Researcher: The target is Mediator of RNA polymerase II transcription subunit 11: MANERLRVLEDVEKEIASVLQCAGNIVLELSKDKTNASFLDRQLIQFQTSVNRVESELTSQIRYLTQVKRTTVVLVCERQQFQQQSCSA

The starting binder is a nanobody: QVQLVESGGGLVQAGGSLRLSCAASGRLSSTAEIGWFRQAPGKEREFVAVVLWGVGYTDYAHSVKGRFTISRDNAKNTVYLQMNSLKPEDTAVYYCAVSQFGNFDGDDAYWGQGTQVTVSS

Predicted complex (target, then binder):
Amino acid sequence: MANERLRVLEDVEKEIASVLQCAGNIVLELSKDKTNASFLDRQLIQFQTSVNRVESELTSQIRYLTQVKRTTVVLVCERQQFQQQSCSA
Amino acid sequence: QVQLVESGGGLVQAGGSLRLSCAASGRLSSTAEIGWFRQAPGKEREFVAVVLWGVGYTDYAHSVKGRFTISRDNAKNTVYLQMNSLKPEDTAVYYCAVSQFGNFDGDDAYWGQGTQVTVSS
Repeated sequence: MANERLRVLEDVEKEIASVLQCAGNIVLELSKDKTNASFLDRQLIQFQTSVNRVESELTSQIRYLTQVKRTTVVLVCERQQFQQQSCSA
Repeated sequence: QVQLVESGGGLVQAGGSLRLSCAASGRLSSTAEIGWFRQAPGKEREFVAVVLWGVGYTDYAHSVKGRFTISRDNAKNTVYLQMNSLKPEDTAVYYCAVSQFGNFDGDDAYWGQGTQVTVSS
């Protein structure tokens, strides 16, 4: 479980590196006197795709951690009900 | 380092079809681009088609749009070029090339050996 989640985050880190590489390639090409439009279009597609993958995977990881926290709060609330205390999130 | 093996070239009558294959060694990066290029005798090598390995986006030279289709098979690590409605001016050596970020000029691209396509009138 922990090692698998670390592996996923390492893959996300590699995808972030691809985002930065594509961004750099785009900036360098735009600095030229004569730009290759086809290359720029392809780099933009790669950039957008990699950004979407990073966003999607990070959102999934954040929601998983949020769900784990909610499960912990529910267990604490069940114990507090035996002690007649109110629950709060 | 990636190695590329092309196949499928040959002699065909005008109006005919051929399918070229390009098998790549090892896994290709999600940012890799695989392209087909061609060179006729006495002419400079020209772009034909490209596919983005991870995304699947394709692009074509104007002279082949509507006649040629590039495709990929991720499981076989292979890229295909379906060439339909062939014309004598399509006669050339066809090369497969791969580049991690789509720059096919310079030292970061790997090229196959080439396969001859000859279209007779």

Where does it sit?

Modeller: On a helical surface around target Arg42, Ile45 and Gln46. Numbering is sequential along each chain, without an antibody scheme. All structures and effects come from comparing computed predictions, not from measurement. Each variant changes the reference, the best binder so far.

Researcher: What does T31N+F101Y do? In CDR1, Thr31's backbone hydrogen-bonds to target Gln46. In CDR3, Phe101 rests against target Gln21 and Cys22, its backbone bonding to Gln43.

Modeller: The pair is predicted to be tolerated, with no clear gain, so the reference stays. Both backbone bonds persist; Asn31 adds a hydrogen bond to target Ser18 while Tyr101 loses Cys22, perhaps an even trade.

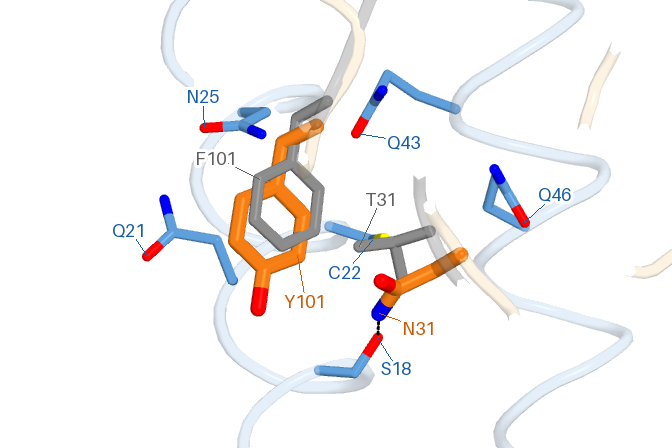
T31N+F101Y near target Ser18, Gln21, Cys22 and Gln46, with old side chains gray, new ones orange and target residues blue. Throughout, dashed lines are the polar contacts of just the one model drawn; the text follows the consensus of the predictions, so the two can differ.

Researcher: And L52F? Leu52 in CDR2 nestles against target Arg42, Ile45 and Gln46.

Modeller: It is predicted to be damaging. Phe52 and binder Gly102 both lose target Arg42, although CDR1 gains contacts with Glu15 and Ser18. The bulkier ring may displace the loops.

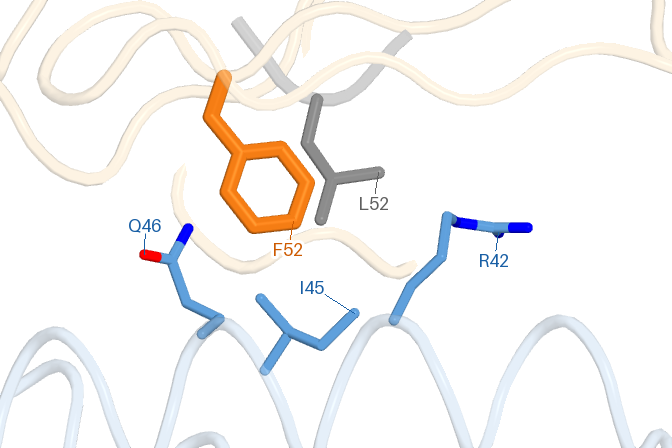
L52F beside target Arg42, Ile45 and Gln46.

Researcher: What about E33L? Glu33 in CDR1 lies against target Arg42 and forms a salt bridge with it.

Modeller: The predicted damage is severe. The binder has no reliable placement, probably because leucine cannot pair with the arginine's charge.

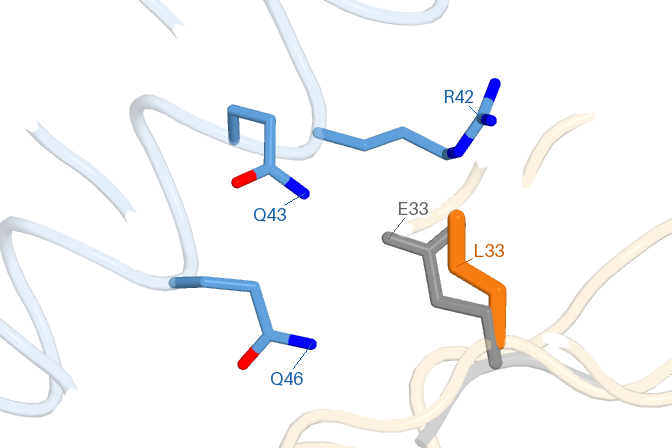
E33L overlaid on the reference pose, near target Arg42.

Researcher: And G102H+N103L, in CDR3? Gly102's backbone hydrogen-bonds to target Arg42, and Asn103 grazes Phe39.

Modeller: This is predicted to be very damaging, leaving the pose uncertain. Histidine may crowd the glycine's position, but the changes cannot be separated here.

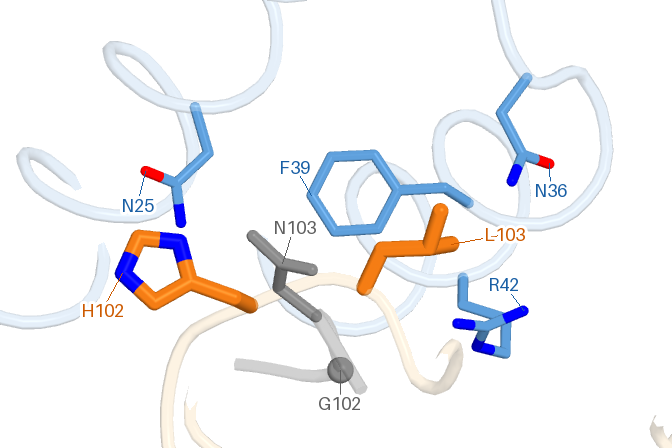
G102H+N103L overlaid on the reference pose, near target Phe39 and Arg42.

Researcher: How does Y57T+F101W+G102P fare? Tyr57 in CDR2 covers target Ile45, Phe101 meets Gln21, Cys22 and Gln43, and Gly102 bonds to Arg42.

Modeller: Heavy damage is predicted, with no dependable pose. Threonine shortens reach, tryptophan adds bulk and proline restricts the backbone; any could contribute.

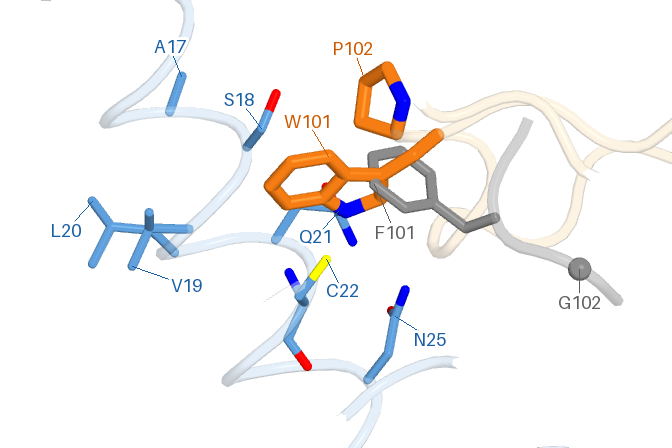
F101W+G102P overlaid on the reference pose, near target Gln21 and Cys22.

Researcher: And V55G+F101Y+D108T? Val55 in CDR2 touches target Ile45 and Thr49, Phe101 sits as before, and Asp108 in CDR3 has no lasting contact.

Modeller: Together they are predicted to be highly damaging, and placement becomes doubtful. F101Y appears in a tolerated pair, so suspicion falls on lost valine packing or an indirect effect of D108T.

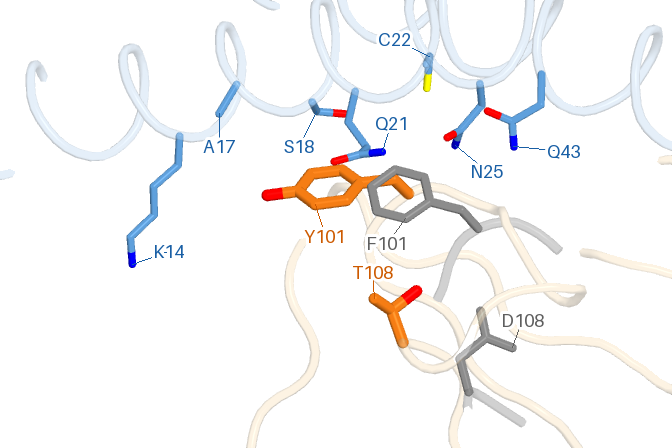
F101Y+D108T, with target Gln21, Cys22 and Gln43.

Researcher: What of S30Y+D59Y+F104Q, one change per loop? Ser30 brushes target Glu15, Gln46 and Arg53, Asp59 grazes Ser38, and Phe104 just reaches Arg42.

Modeller: The prediction is severely damaging, without a trustworthy pose. Such light contacts do not explain it, though two new rings might not fit.

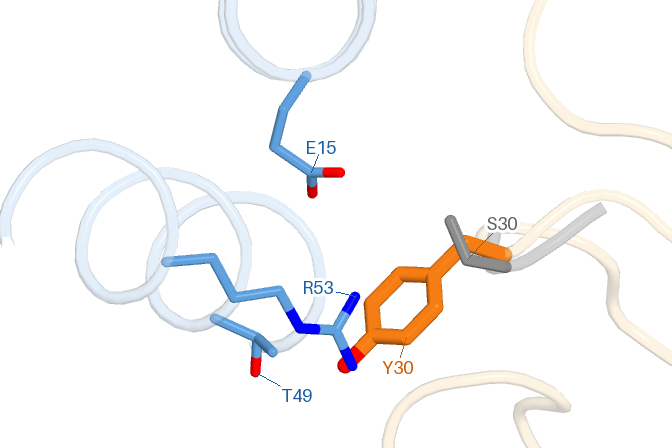
S30Y overlaid on the reference pose, near target Glu15 and Arg53.

Researcher: And V55A+F101Y+F104W? Val55 meets target Ile45 and Thr49, Phe101 occupies the Gln21 patch, and Phe104 skims Arg42.

Modeller: That is predicted to be damaging. Ala55 keeps only target Thr49, while both aromatics retain their contacts. Binder Asp59 gains a salt bridge to target Arg42 and CDR1 gains contacts, but Gly102 loses its bond. The losses around target Arg42 and Ile45 may outweigh the gains.

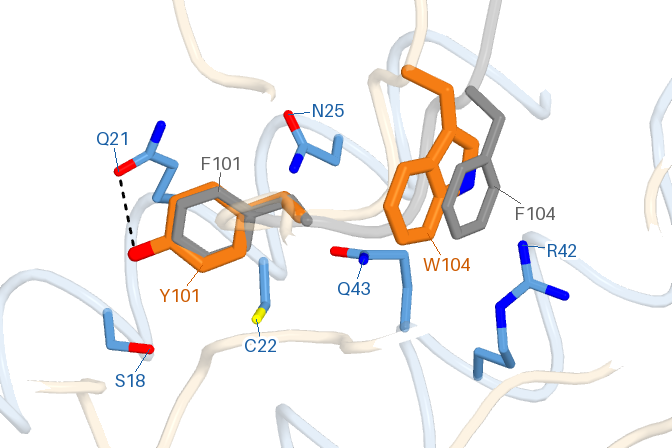
F101Y+F104W near target Gln21, Cys22 and Arg42.

Researcher: What about G102D+F104Y? Both old residues meet target Arg42, Gly102 by its backbone and Phe104 faintly.

Modeller: It is predicted to be strongly damaging, and no convincing pose emerges. An acid near arginine sounds attractive, but this position may need glycine's small size or flexibility.

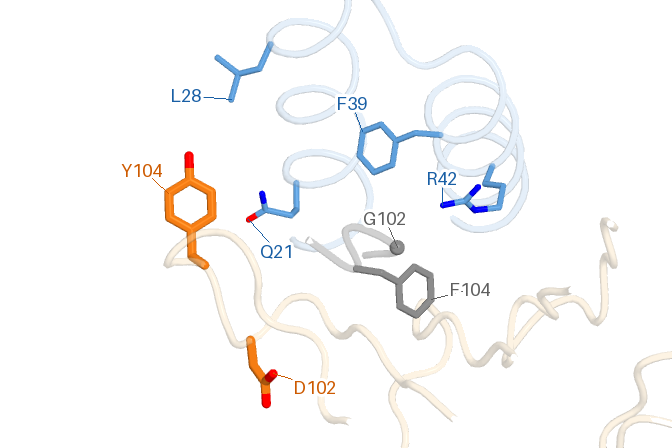
G102D+F104Y overlaid on the reference pose, near target Phe39 and Arg42.

Researcher: And D59Q? Asp59 in CDR2 only grazes target Ser38.

Modeller: This is predicted to be advantageous and becomes the reference. Gln59 lies against target Ser38 and Arg42, hydrogen-bonding to the serine's backbone and to the arginine. Binder Glu33 also gains a bond to target Gln46. The longer amide, both donor and acceptor, probably bridges partners that aspartate cannot.

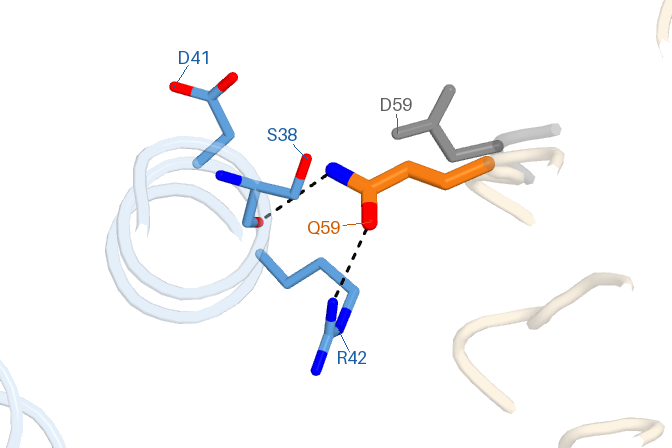
D59Q beside target Ser38, Asp41 and Arg42.

Researcher: What does G102A do alone, given Gly102's backbone bond to target Arg42?

Modeller: Even one methyl is predicted to be damaging. Ala102 touches target Phe39 but loses that bond, and binder Glu33 and Leu52 shed contacts too. This suggests glycine lets the loops seat closely.

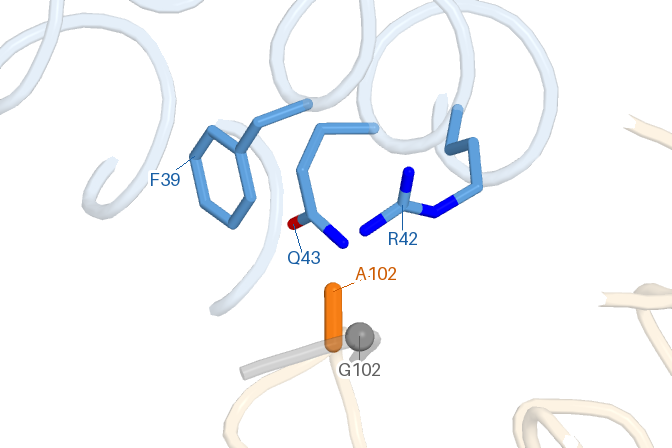
G102A beside target Phe39, Arg42 and Gln43.

Researcher: And S30R+N103Y? Ser30 now hydrogen-bonds to target Arg53, while Asn103 skims Phe39.

Modeller: The pair is predicted to be advantageous and joins the reference. Arg30 forms a salt bridge with target Glu15, bonds to Ser50 and lies against Arg53 despite their like charges. Tyr103 contacts target Phe39 and Asn25, hydrogen-bonding to the latter. Either longer side chain could supply the gain, which survives the loss of binder Glu33's bond to Gln46.

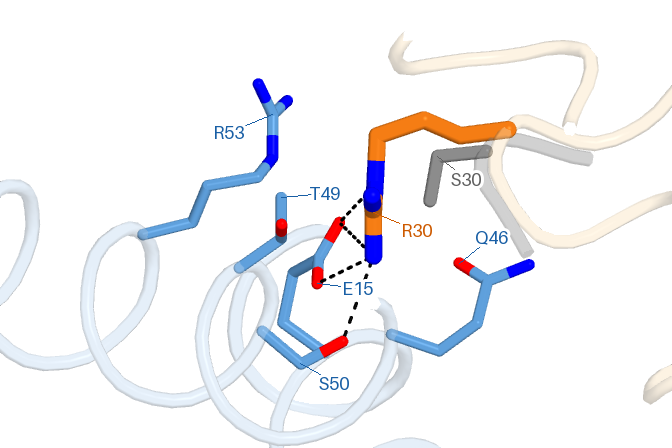
S30R beside target Glu15, Ser50 and Arg53.

Researcher: What about D107G? Asp107 in CDR3 has no persistent target contact.

Modeller: It is predicted to be tolerated, essentially neutral, and is not kept. Glycine makes no stable contact either, which probably explains the indifference.

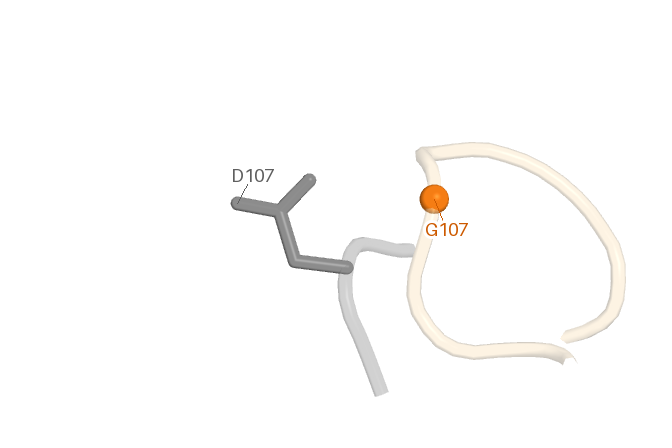
D107G, with no target residue close enough to draw.

Researcher: And T31S+V55A+D105Y? Thr31 touches and bonds to target Gln46, Val55 meets Thr49, and Asp105 in CDR3 has no regular partner.

Modeller: Severe damage is predicted. None of the new residues holds a contact, and binder Arg30 loses target Ser50. Trimming two contacting residues may loosen the fit, or Tyr105 may disturb CDR3.

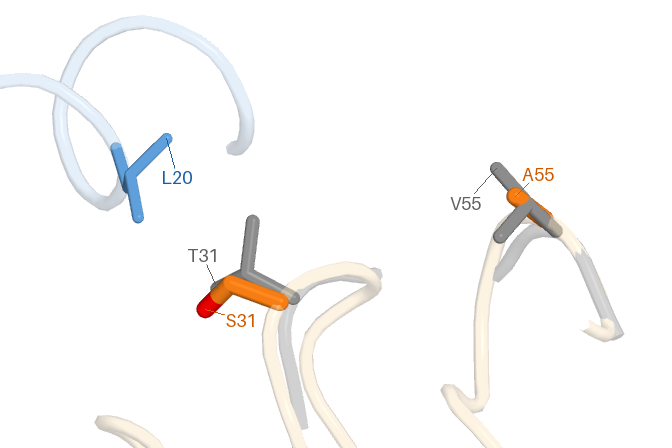
T31S+V55A with target Leu20, the old binder overlaid on the new pose.

Researcher: How about T31S+G54A+V55A? Thr31 and Val55 again start at target Gln46 and Thr49; Gly54 in CDR2 has no lasting contact.

Modeller: This is predicted to be advantageous, giving a new reference. Ala55 keeps target Thr49, Ala54 brushes it, and Ser31 only skims Ser18 and Gln46. Binder Arg30 trades its Ser50 bond for packing against target Glu15 and a backbone bond to Gln46, suggesting better seating. The previous variant shares T31S+V55A, so the contrast points to D105Y hurting, G54A helping, or both.

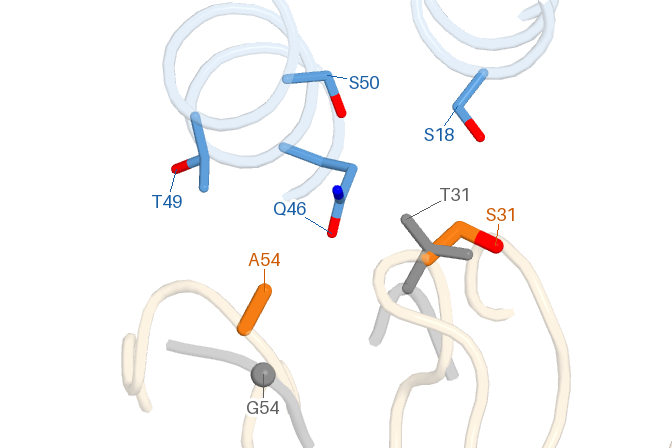
T31S+G54A near target Ser18, Gln46 and Thr49.

Researcher: And R27F+F101L? Arg27 in CDR1 has no stable partner; Phe101 covers target Ser18, Gln21 and Cys22 and bonds to Gln43.

Modeller: The predicted effect is damaging. Phe27 stays unengaged, and Leu101 keeps the backbone bond but packs against Gln21 alone. Binder Arg30 and Tyr103 lose contacts, though Ser31 gains one. This patch likely prefers a broad ring.

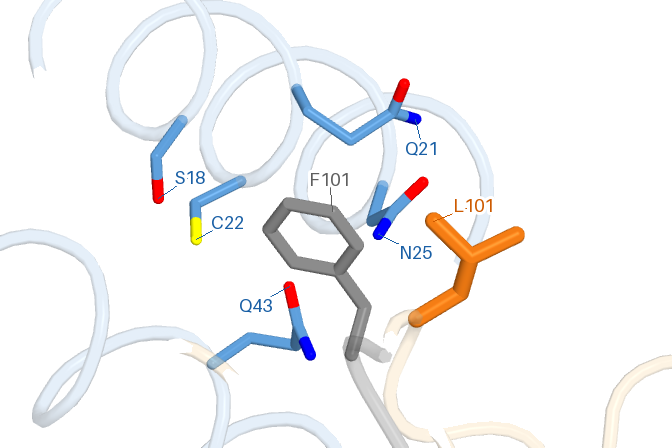
F101L beside target Ser18, Gln21 and Cys22.

Researcher: What of R30H+G102E+Y103S? Arg30 engages target Glu15, Gln46 and Arg53, Gly102 bonds to Arg42, and Tyr103 spans Asn25 and Phe39.

Modeller: It is predicted to be very damaging. The binder shifts: His30 meets target Lys14 and Ser18, Glu102 pairs with target Lys32, and Ser103 touches target Asn36 and Phe39. Binder Gln59 loses Ser38. The new contacts apparently cannot replace the old arrangement.

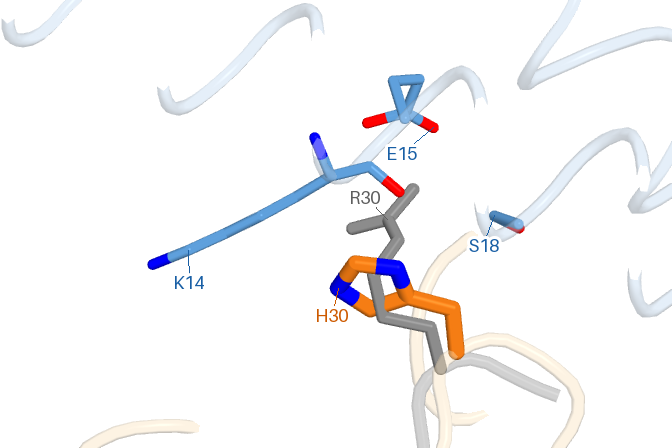
R30H near target Lys14, Glu15 and Ser18, the old binder overlaid on the new pose.

Researcher: And E33P+F101Y? Glu33 pairs with target Arg42, and Phe101 covers the Gln21 patch.

Modeller: Major damage is predicted, with no reliable pose. As with E33L, losing the salt bridge is the likely cause, and proline may also distort the backbone.

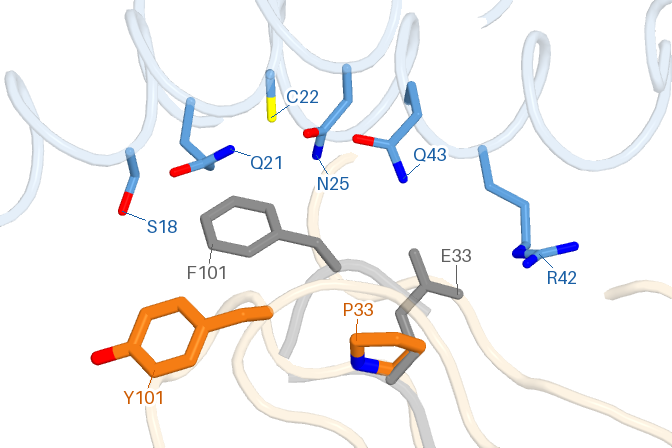
E33P+F101Y overlaid on the reference pose, near target Gln21 and Arg42.

Researcher: What about S31R+A54K+Y103N? Ser31 grazes target Ser18 and Gln46, Ala54 brushes Thr49, and Tyr103 holds Asn25 and Phe39.

Modeller: These are predicted to be highly damaging. Arg31 engages target Ser18 and Gln46, but Lys54 merely brushes Thr49 and Asn103 hardly reaches Phe39. Binder Arg30 and Ala55 lose contacts. Both the missing ring and the added positive bulk are plausible causes.

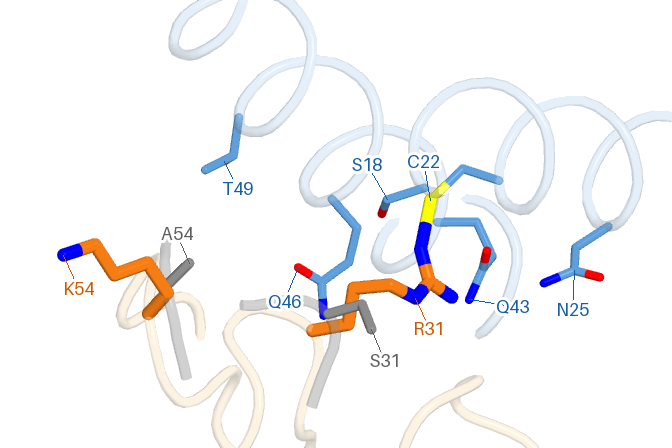
S31R+A54K near target Ser18, Gln46 and Thr49.

Researcher: Which design is best overall?

Modeller: The one carrying S30R+T31S+G54A+V55A+D59Q+N103Y, predicted to be far better than the start, with a confidently modelled interface: QVQLVESGGGLVQAGGSLRLSCAASGRLSRSAEIGWFRQAPGKEREFVAVVLWAAGYTQYAHSVKGRFTISRDNAKNTVYLQMNSLKPEDTAVYYCAVSQFGYFDGDDAYWGQGTQVTVSS

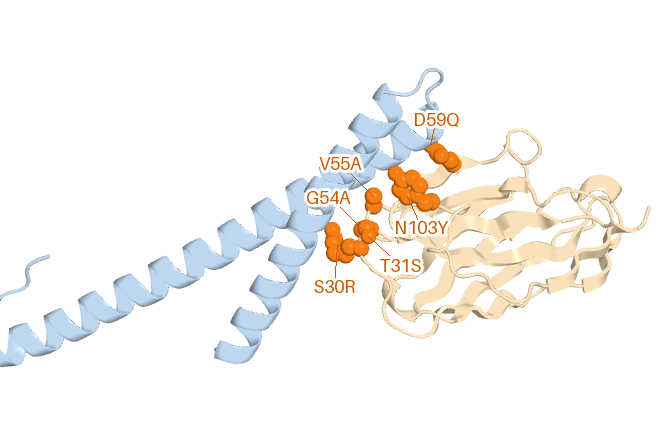
The final complex, target pale blue and binder pale orange, with side chains that differ from the start as orange spheres.

Researcher: What does this target want from a binder?

Modeller: The predictions favor surrounding target Arg42 with an acid at binder position 33, glutamine at 59 and glycine at 102, while binder Leu52 and Tyr57 cover it and neighboring Ile45. They favor aromatics at 101, against target Ser18, Gln21 and Cys22, and at 103, against Asn25 and Phe39. Arginine at 30 reaches target Glu15, and small residues at 31, 54 and 55 suit the best design, though these and the aromatics are only assessed in combinations. The predictions argue against removing Glu33, adding a side chain at 102, putting phenylalanine at 52, or giving up either contacting CDR3 ring.